# Mutating a minibinder against a putative regulatory protein

The target was the putative regulatory protein SAMN05421659_106152 from Eubacteriales.

Target sequence: MTQLINIGFGNIVNSDKIVAIIAPDSAPAKRLVQNSKETGNVVDATQGRRTRAVIITDSAHVILSALLPETISGRYKGEDNE

Starting binder: SNPLDAAQFMQRAQKKIKGMKNTKFAIMVLEVILDFLEKKLGKSFSKEDKKQYKKLQKQYKKLAQ

All structures and binding effects described here, however plausible, were computed rather than measured.

## Trial 1

The binder's first mutations were P to F at position 3, D to N at position 5 and F to L at position 9. Of the original residues, only F9 had a steady partner, target A20.

Predicted binding after these mutations was weaker, so the starting design remained the template. Binder F3 reached target G78, but the smaller L9 lost target A20, which may explain the decline.

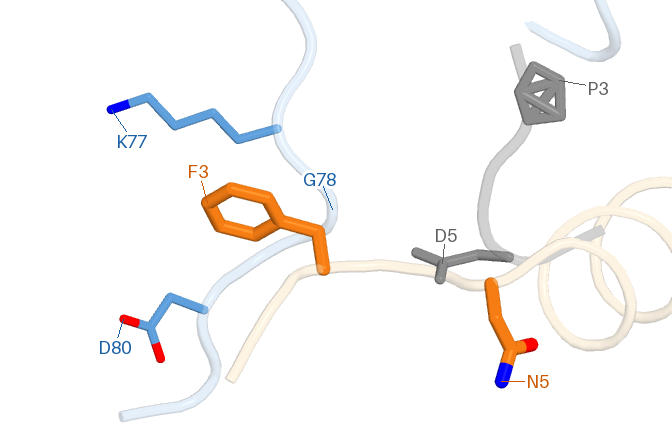
P to F at position 3 and D to N at position 5 near target K77, G78 and D80 (blue), with the old binder (side chains gray) overlaid on the new (orange). Throughout, dashed lines are the polar contacts of just the one model drawn; some don't hold up in repeat predictions, and the text doesn't count them.

## Trial 2

This trial combined A to W at position 13, V to M at position 32 and I to F at position 33. Binder A13 had no steady contact, V32 nestled among target I22, P28, L32 and I56, and I33 met target A20.

With these mutations, the complex was predicted to be far less stable. No reliable placement emerged, possibly because three larger side chains crowded the interface.

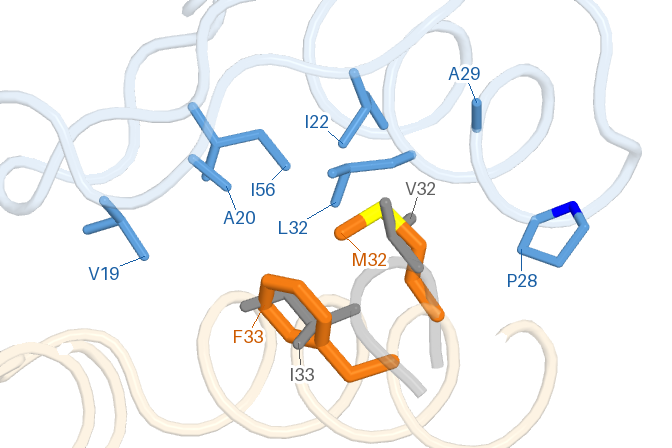
V to M at position 32 and I to F at position 33, near target A20 and I22.

## Trial 3

Next came N to I at position 2, F to Y at position 9 and E to Q at position 31. Binder N2 lacked a steady partner, F9 touched target A20, and E31 formed a salt bridge with target R31.

Once mutated, the binder was expected to grip more loosely than the template. Y9 kept its contact, while neutral Q31 only grazed target P28 and R31, suggesting that the lost charge pair mattered.

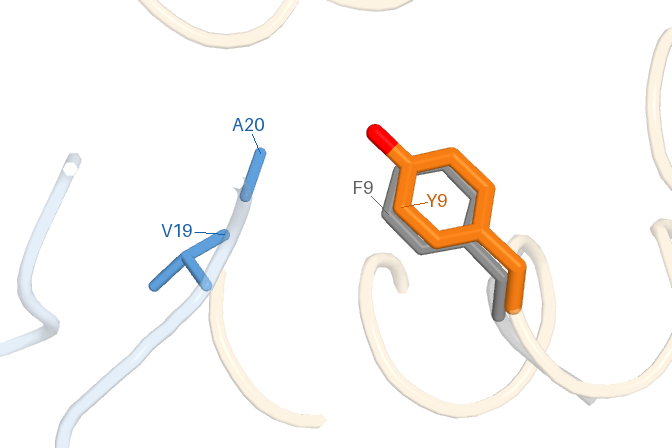
F to Y at position 9, beside target V19 and A20.

## Trial 4

The mutations were R to Q at position 12, F to H at position 25, I to G at position 33 and D to E at position 35. Binder R12 hydrogen-bonded to the backbone of target S15 and I18, and F25 lay against target L32, I56, A60 and V62. I33 and D35 touched target A20 and P28, respectively.

Computed binding was far weaker, with no dependable pose. Lost hydrophobic surface and a helix-loosening glycine were both plausible causes.

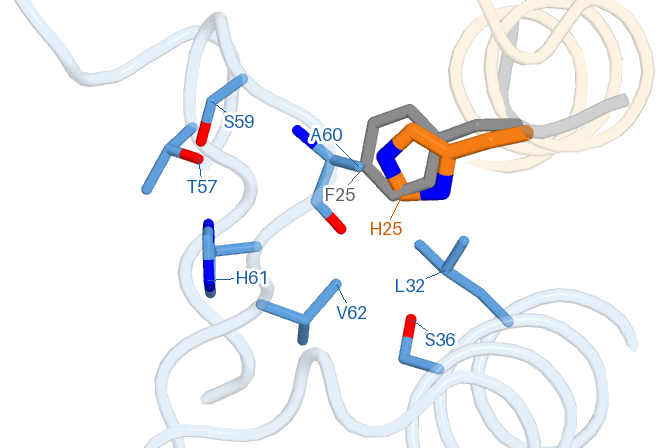
F to H at position 25, near target L32, A60 and V62.

## Trial 5

The binder received D to S at position 5, M to Q at position 20 and V to E at position 32. D5 had no steady contact, M20 skimmed target V19, T57 and D58, and V32 occupied its hydrophobic patch.

The modelled complex was much less stable and its arrangement uncertain. Burying glutamate's charge among nonpolar side chains was probably costly.

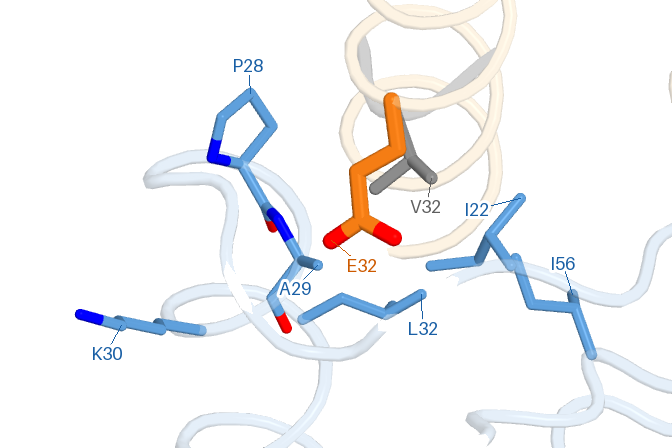
V to E at position 32, overlaid on the earlier pose near target I22, L32 and I56.

## Trial 6

This trial made N to P at position 2, P to F at position 3, M to L at position 28 and V to A at position 29. Binder N2 and P3 lacked steady partners. M28 touched target R31, L32 and N35, and V29 touched target L32 and I56.

The binder was predicted to grip more tightly and became the template. P2 and F3 both settled against target Y76, L28 retained target L32 and N35, and M20 gained target D58. The new ring packing may have outweighed faded contacts at binder A29 and I33, though no mutation was tested alone.

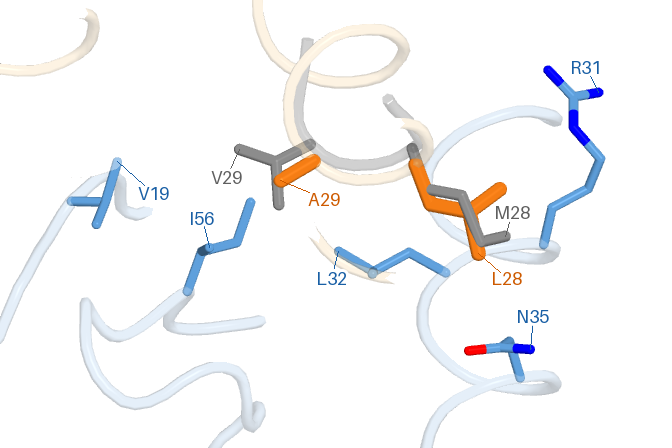
M to L at position 28 and V to A at position 29, near target L32, N35 and I56.

## Trial 7

The new template received A to P at position 29, E to D at position 31 and I to F at position 33. A29 and I33 only brushed the target, while E31 paired with target R31.

Predicted binding was far weaker, and the binder could not be placed confidently. Proline, lacking a backbone amide hydrogen, may have disrupted its second helix.

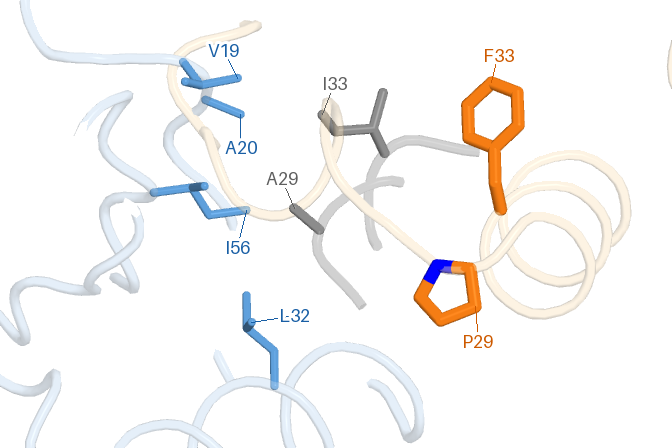
I to F at position 33 and A to P at position 29, overlaid on the earlier pose near target A20 and L32.

## Trial 8

Next were F to W at position 3, K to R at position 24 and V to F at position 32. Binder F3 rested on target Y76, K24 grazed target N35, and V32 sat in its patch.

With these mutations, the computed complex was much less stable. W3 lost target Y76, while F32 added target A29 and V54. Extra contacts did not ensure a better fit, perhaps because the ring was too bulky.

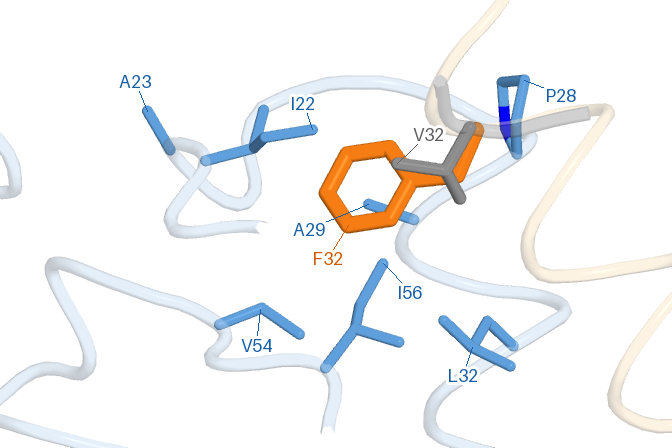
V to F at position 32, among target I22, A29 and V54.

## Trial 9

This trial combined L to Y at position 4, R to M at position 12, N to Y at position 22 and F to S at position 25. Binder L4 had no steady partner, and R12 hydrogen-bonded to target S15, I18 and Y76. N22 touched target A60, part of the pocket around binder F25.

The expected grip was far looser than the template's, with no trustworthy pose. Losing arginine's hydrogen bonds and phenylalanine's packing could each have contributed.

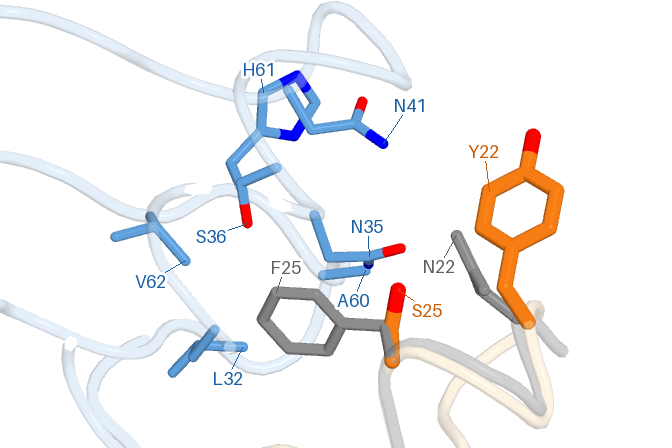
F to S at position 25 and N to Y at position 22, near target L32 and A60.

## Trial 10

The mutations were L to P at position 4, F to Y at position 25 and D to P at position 35. Binder L4 was unengaged, F25 filled its pocket, and D35 touched target P28.

Modelled binding was weaker. Y25 hydrogen-bonded to the backbone of target T57 and H61 but lost target V62, and P35 lost target P28. The new bonds apparently could not offset poorer packing or a proline-strained helix.

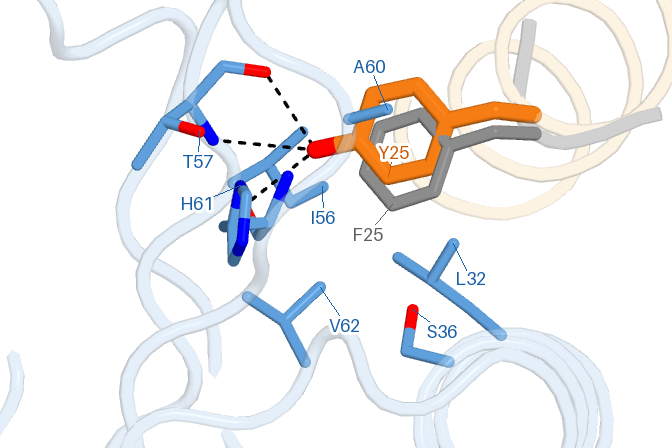
F to Y at position 25, near target T57, H61 and V62.

## Trial 11

The binder received F to Y at position 3, L to V at position 28, A to F at position 29 and V to H at position 32. F3 had touched target Y76, and the others bordered target L32, with A29 making only slight contact.

The complex was predicted to be far less stable, and its geometry was unresolved. Polar histidine in the hydrophobic patch was one suspect, and crowding by binder F29 another.

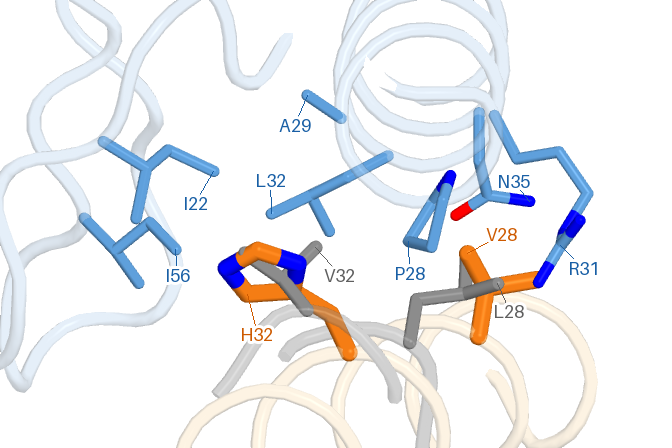
V to H at position 32 and L to V at position 28, near target P28 and L32.

## Trial 12

Next came S to G at position 1, R to I at position 12 and M to F at position 20. Binder S1 grazed target K77, R12 bonded to target S15, I18 and Y76, and M20 leaned on target D58.

Once mutated, the binder was expected to grip much more loosely. F20 added target A60, but I12 made no steady contact, and binder K16 lost its salt bridge to target D58. These polar losses probably outweighed the added packing.

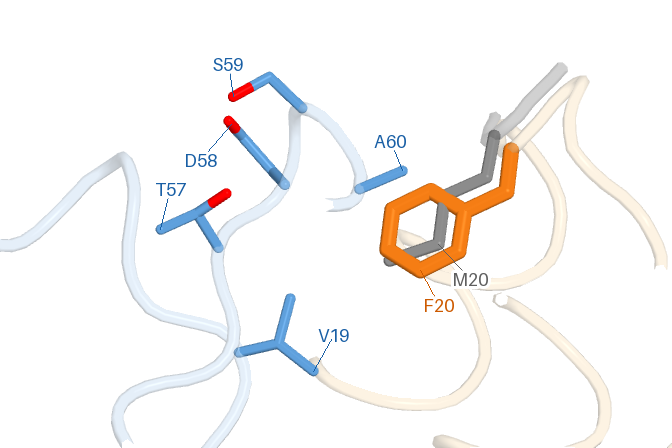
M to F at position 20, beside target D58 and A60.

## Trial 13

This trial made F to Y at position 25, A to M at position 29 and D to E at position 35. Binder F25 occupied its pocket, A29 skimmed target L32 and I56, and D35 met target P28.

Computed binding was far weaker. Yet Y25 again bonded to the target backbone, M29 packed against target V19 and I56, and E35 hydrogen-bonded to target S26. The contacts offered little explanation, except that Y25 lost target I56 and V62.

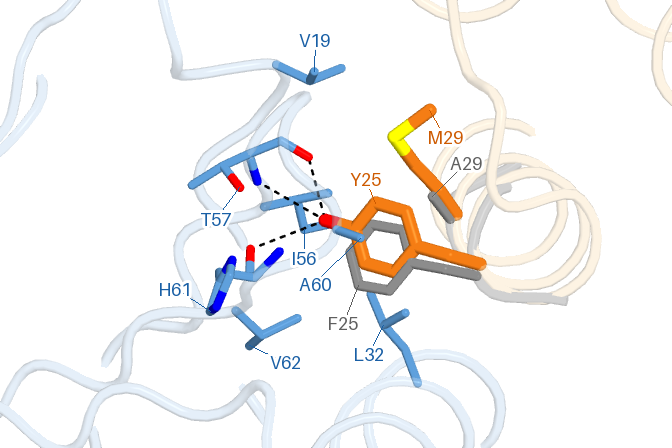
F to Y at position 25 and A to M at position 29, near target V19, I56 and T57.

## Trial 14

The mutations were P to A at position 2, A to G at position 29 and E to D at position 31. Binder P2 touched target Y76, A29 made glancing contacts, and E31 paired with target R31.

The modelled complex was much less stable. D31 kept the salt bridge, so likelier causes were A2 losing target Y76 and glycine loosening the helix.

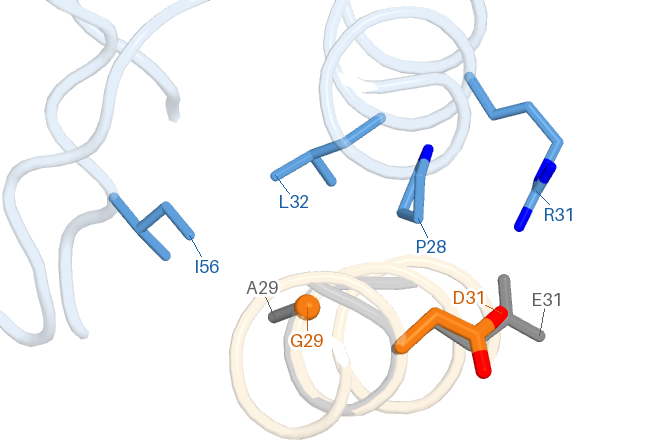
E to D at position 31 and A to G at position 29, near target R31 and L32.

## Trial 15

This trial combined L to N at position 4, D to N at position 5 and F to L at position 9. Of these binder residues, only F9 had a steady contact, with target A20.

The binder was predicted to grip more tightly and became the template. N4 hydrogen-bonded to target S73, L9 kept target A20, and F3 spread onto target I18, I21 and S73, although R12 released target S15 and I18. Better anchoring of the binder's N-terminus was a plausible reason. All three mutations from trial 1 were now present, suggesting that their value depended on their neighbours.

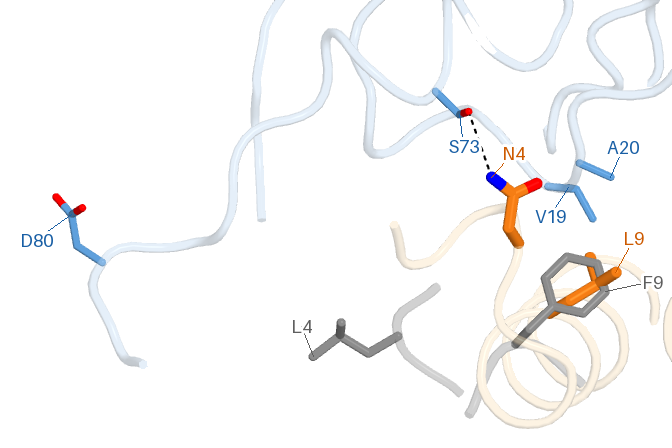
F to L at position 9 and L to N at position 4, near target A20 and S73.

## Trial 16

The new template received L to W at position 9, R to L at position 12, A to V at position 13 and A to W at position 29. L9 touched target A20, R12 bonded to the backbone of target V19, and both binder alanines made only marginal contact.

Predicted binding was far weaker, without a credible pose. Two tryptophans may have overfilled the interface, and leucine's side chain could not replace arginine's hydrogen bond.

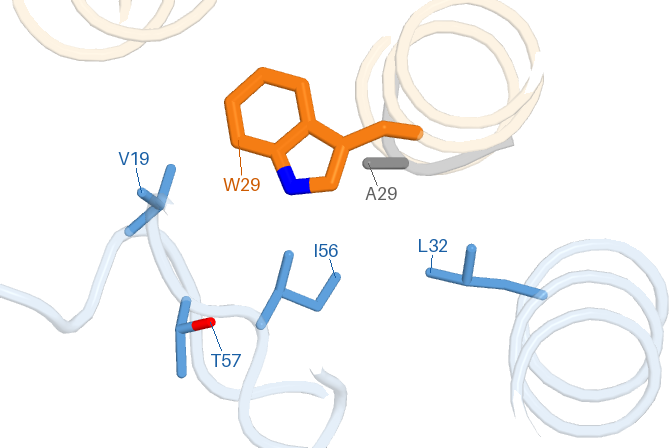
A to W at position 29, near target V19, L32 and I56.

## Trial 17

Next were K to G at position 16, N to Y at position 22 and F to Q at position 25. Binder K16 bonded to the backbone of target D16, touched target V19 and paired with target D58. N22 and the pocket-bound F25 shared target A60.

With these mutations, the computed complex was far less stable. G16 and Y22 largely disengaged, while Q25 hydrogen-bonded to target N35, S36 and A60. Those bonds seemed a poor exchange for aromatic packing and a salt bridge.

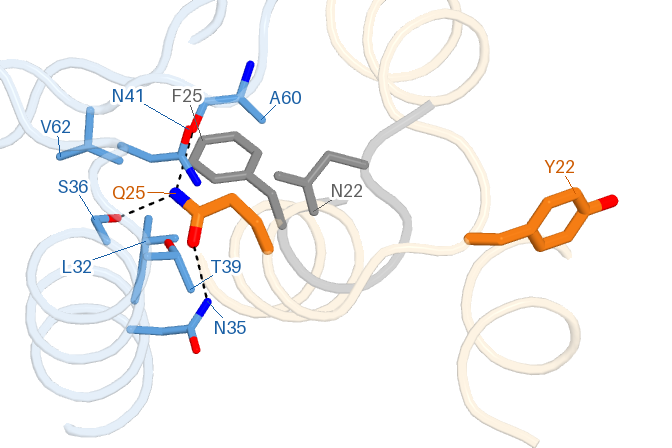
F to Q at position 25 and N to Y at position 22, near target N35, S36 and A60.

## Trial 18

The mutations were S to P at position 1, A to G at position 29, D to E at position 35 and F to E at position 36. Binder S1 bonded to the backbone of target S73, and A29 grazed target L32 and I56. D35 and F36 touched target P28 and I22, respectively.

The expected grip was looser than the template's. P1 lost the hydrogen bond and P2 left target Y76, although E35 gained target S26. E36 put a charge against hydrophobic target I22, probably a further cost.

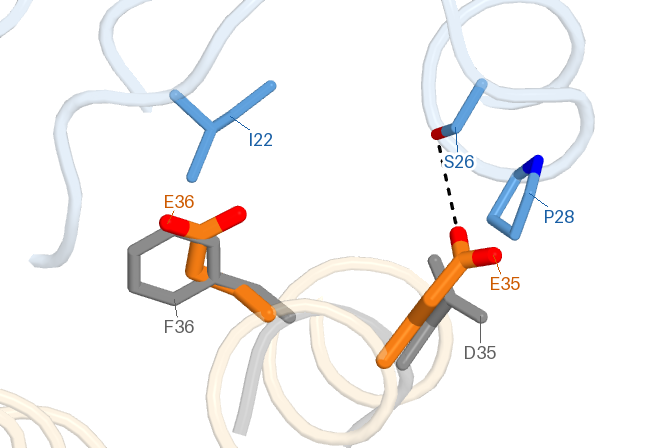
D to E at position 35 and F to E at position 36, near target I22, S26 and P28.

## Trial 19

This trial made F to Y at position 3, K to F at position 16, M to L at position 20 and F to H at position 25. Binder F3 lay against target I18, I21, S73 and Y76, K16 paired with target D58, M20 touched target D58 and A60, and F25 filled its pocket.

Modelled binding was weaker. Y3 added a backbone hydrogen bond to target S15, and H25 bonded to the backbone of target S59 and A60. However, the salt bridge and most packing at positions 20 and 25 disappeared, which likely mattered more.

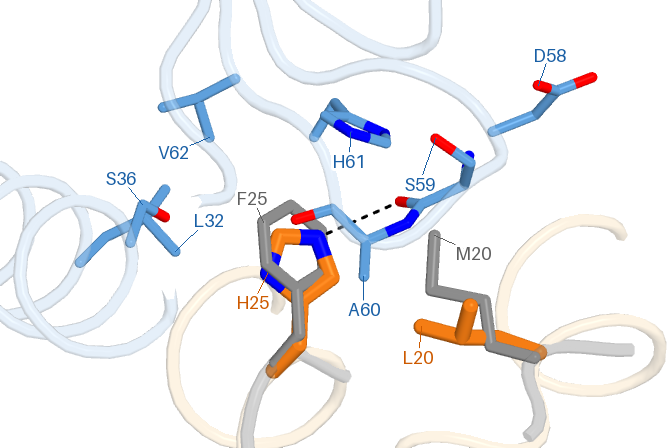
F to H at position 25 and M to L at position 20, near target D58, S59 and A60.

## The final design and what the target wanted

The best predicted design came from trial 15 and also carried the mutations of trial 6.

Final binder: SPFNNAAQLMQRAQKKIKGMKNTKFAILALEVILDFLEKKLGKSFSKEDKKQYKKLQKQYKKLAQ

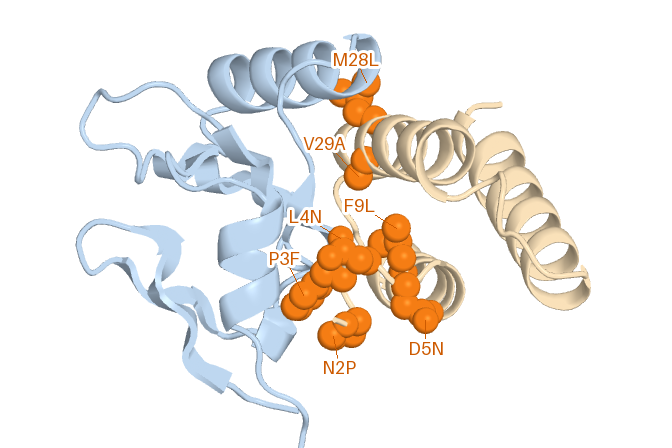
The final complex, with the target pale blue, the binder pale orange and side chains differing from the start as orange spheres.

Because mutations always came in groups, preferences at single positions remained inferences. The predictions favored a hydrophobic centre on the binder, with F25 against target L32, I56, A60, H61 and V62, and compact V32 against target I22, P28, L32 and I56. Nonpolar binder L9, M20, L28, I33 and F36 surrounded it.

At the edges, they favored binder K16 and E31 opposite target D58 and R31, and R12 as a hydrogen-bond donor to the target backbone. They also favored the rings of binder P2 and F3 against target Y76, with polar S1 and N4 bonding to target S73.

The changes to avoid, by these predictions, were more polar replacements for binder F25, larger or charged residues at position 32, bulk at position 29, loss of R12 or K16, and proline or glycine within the second helix.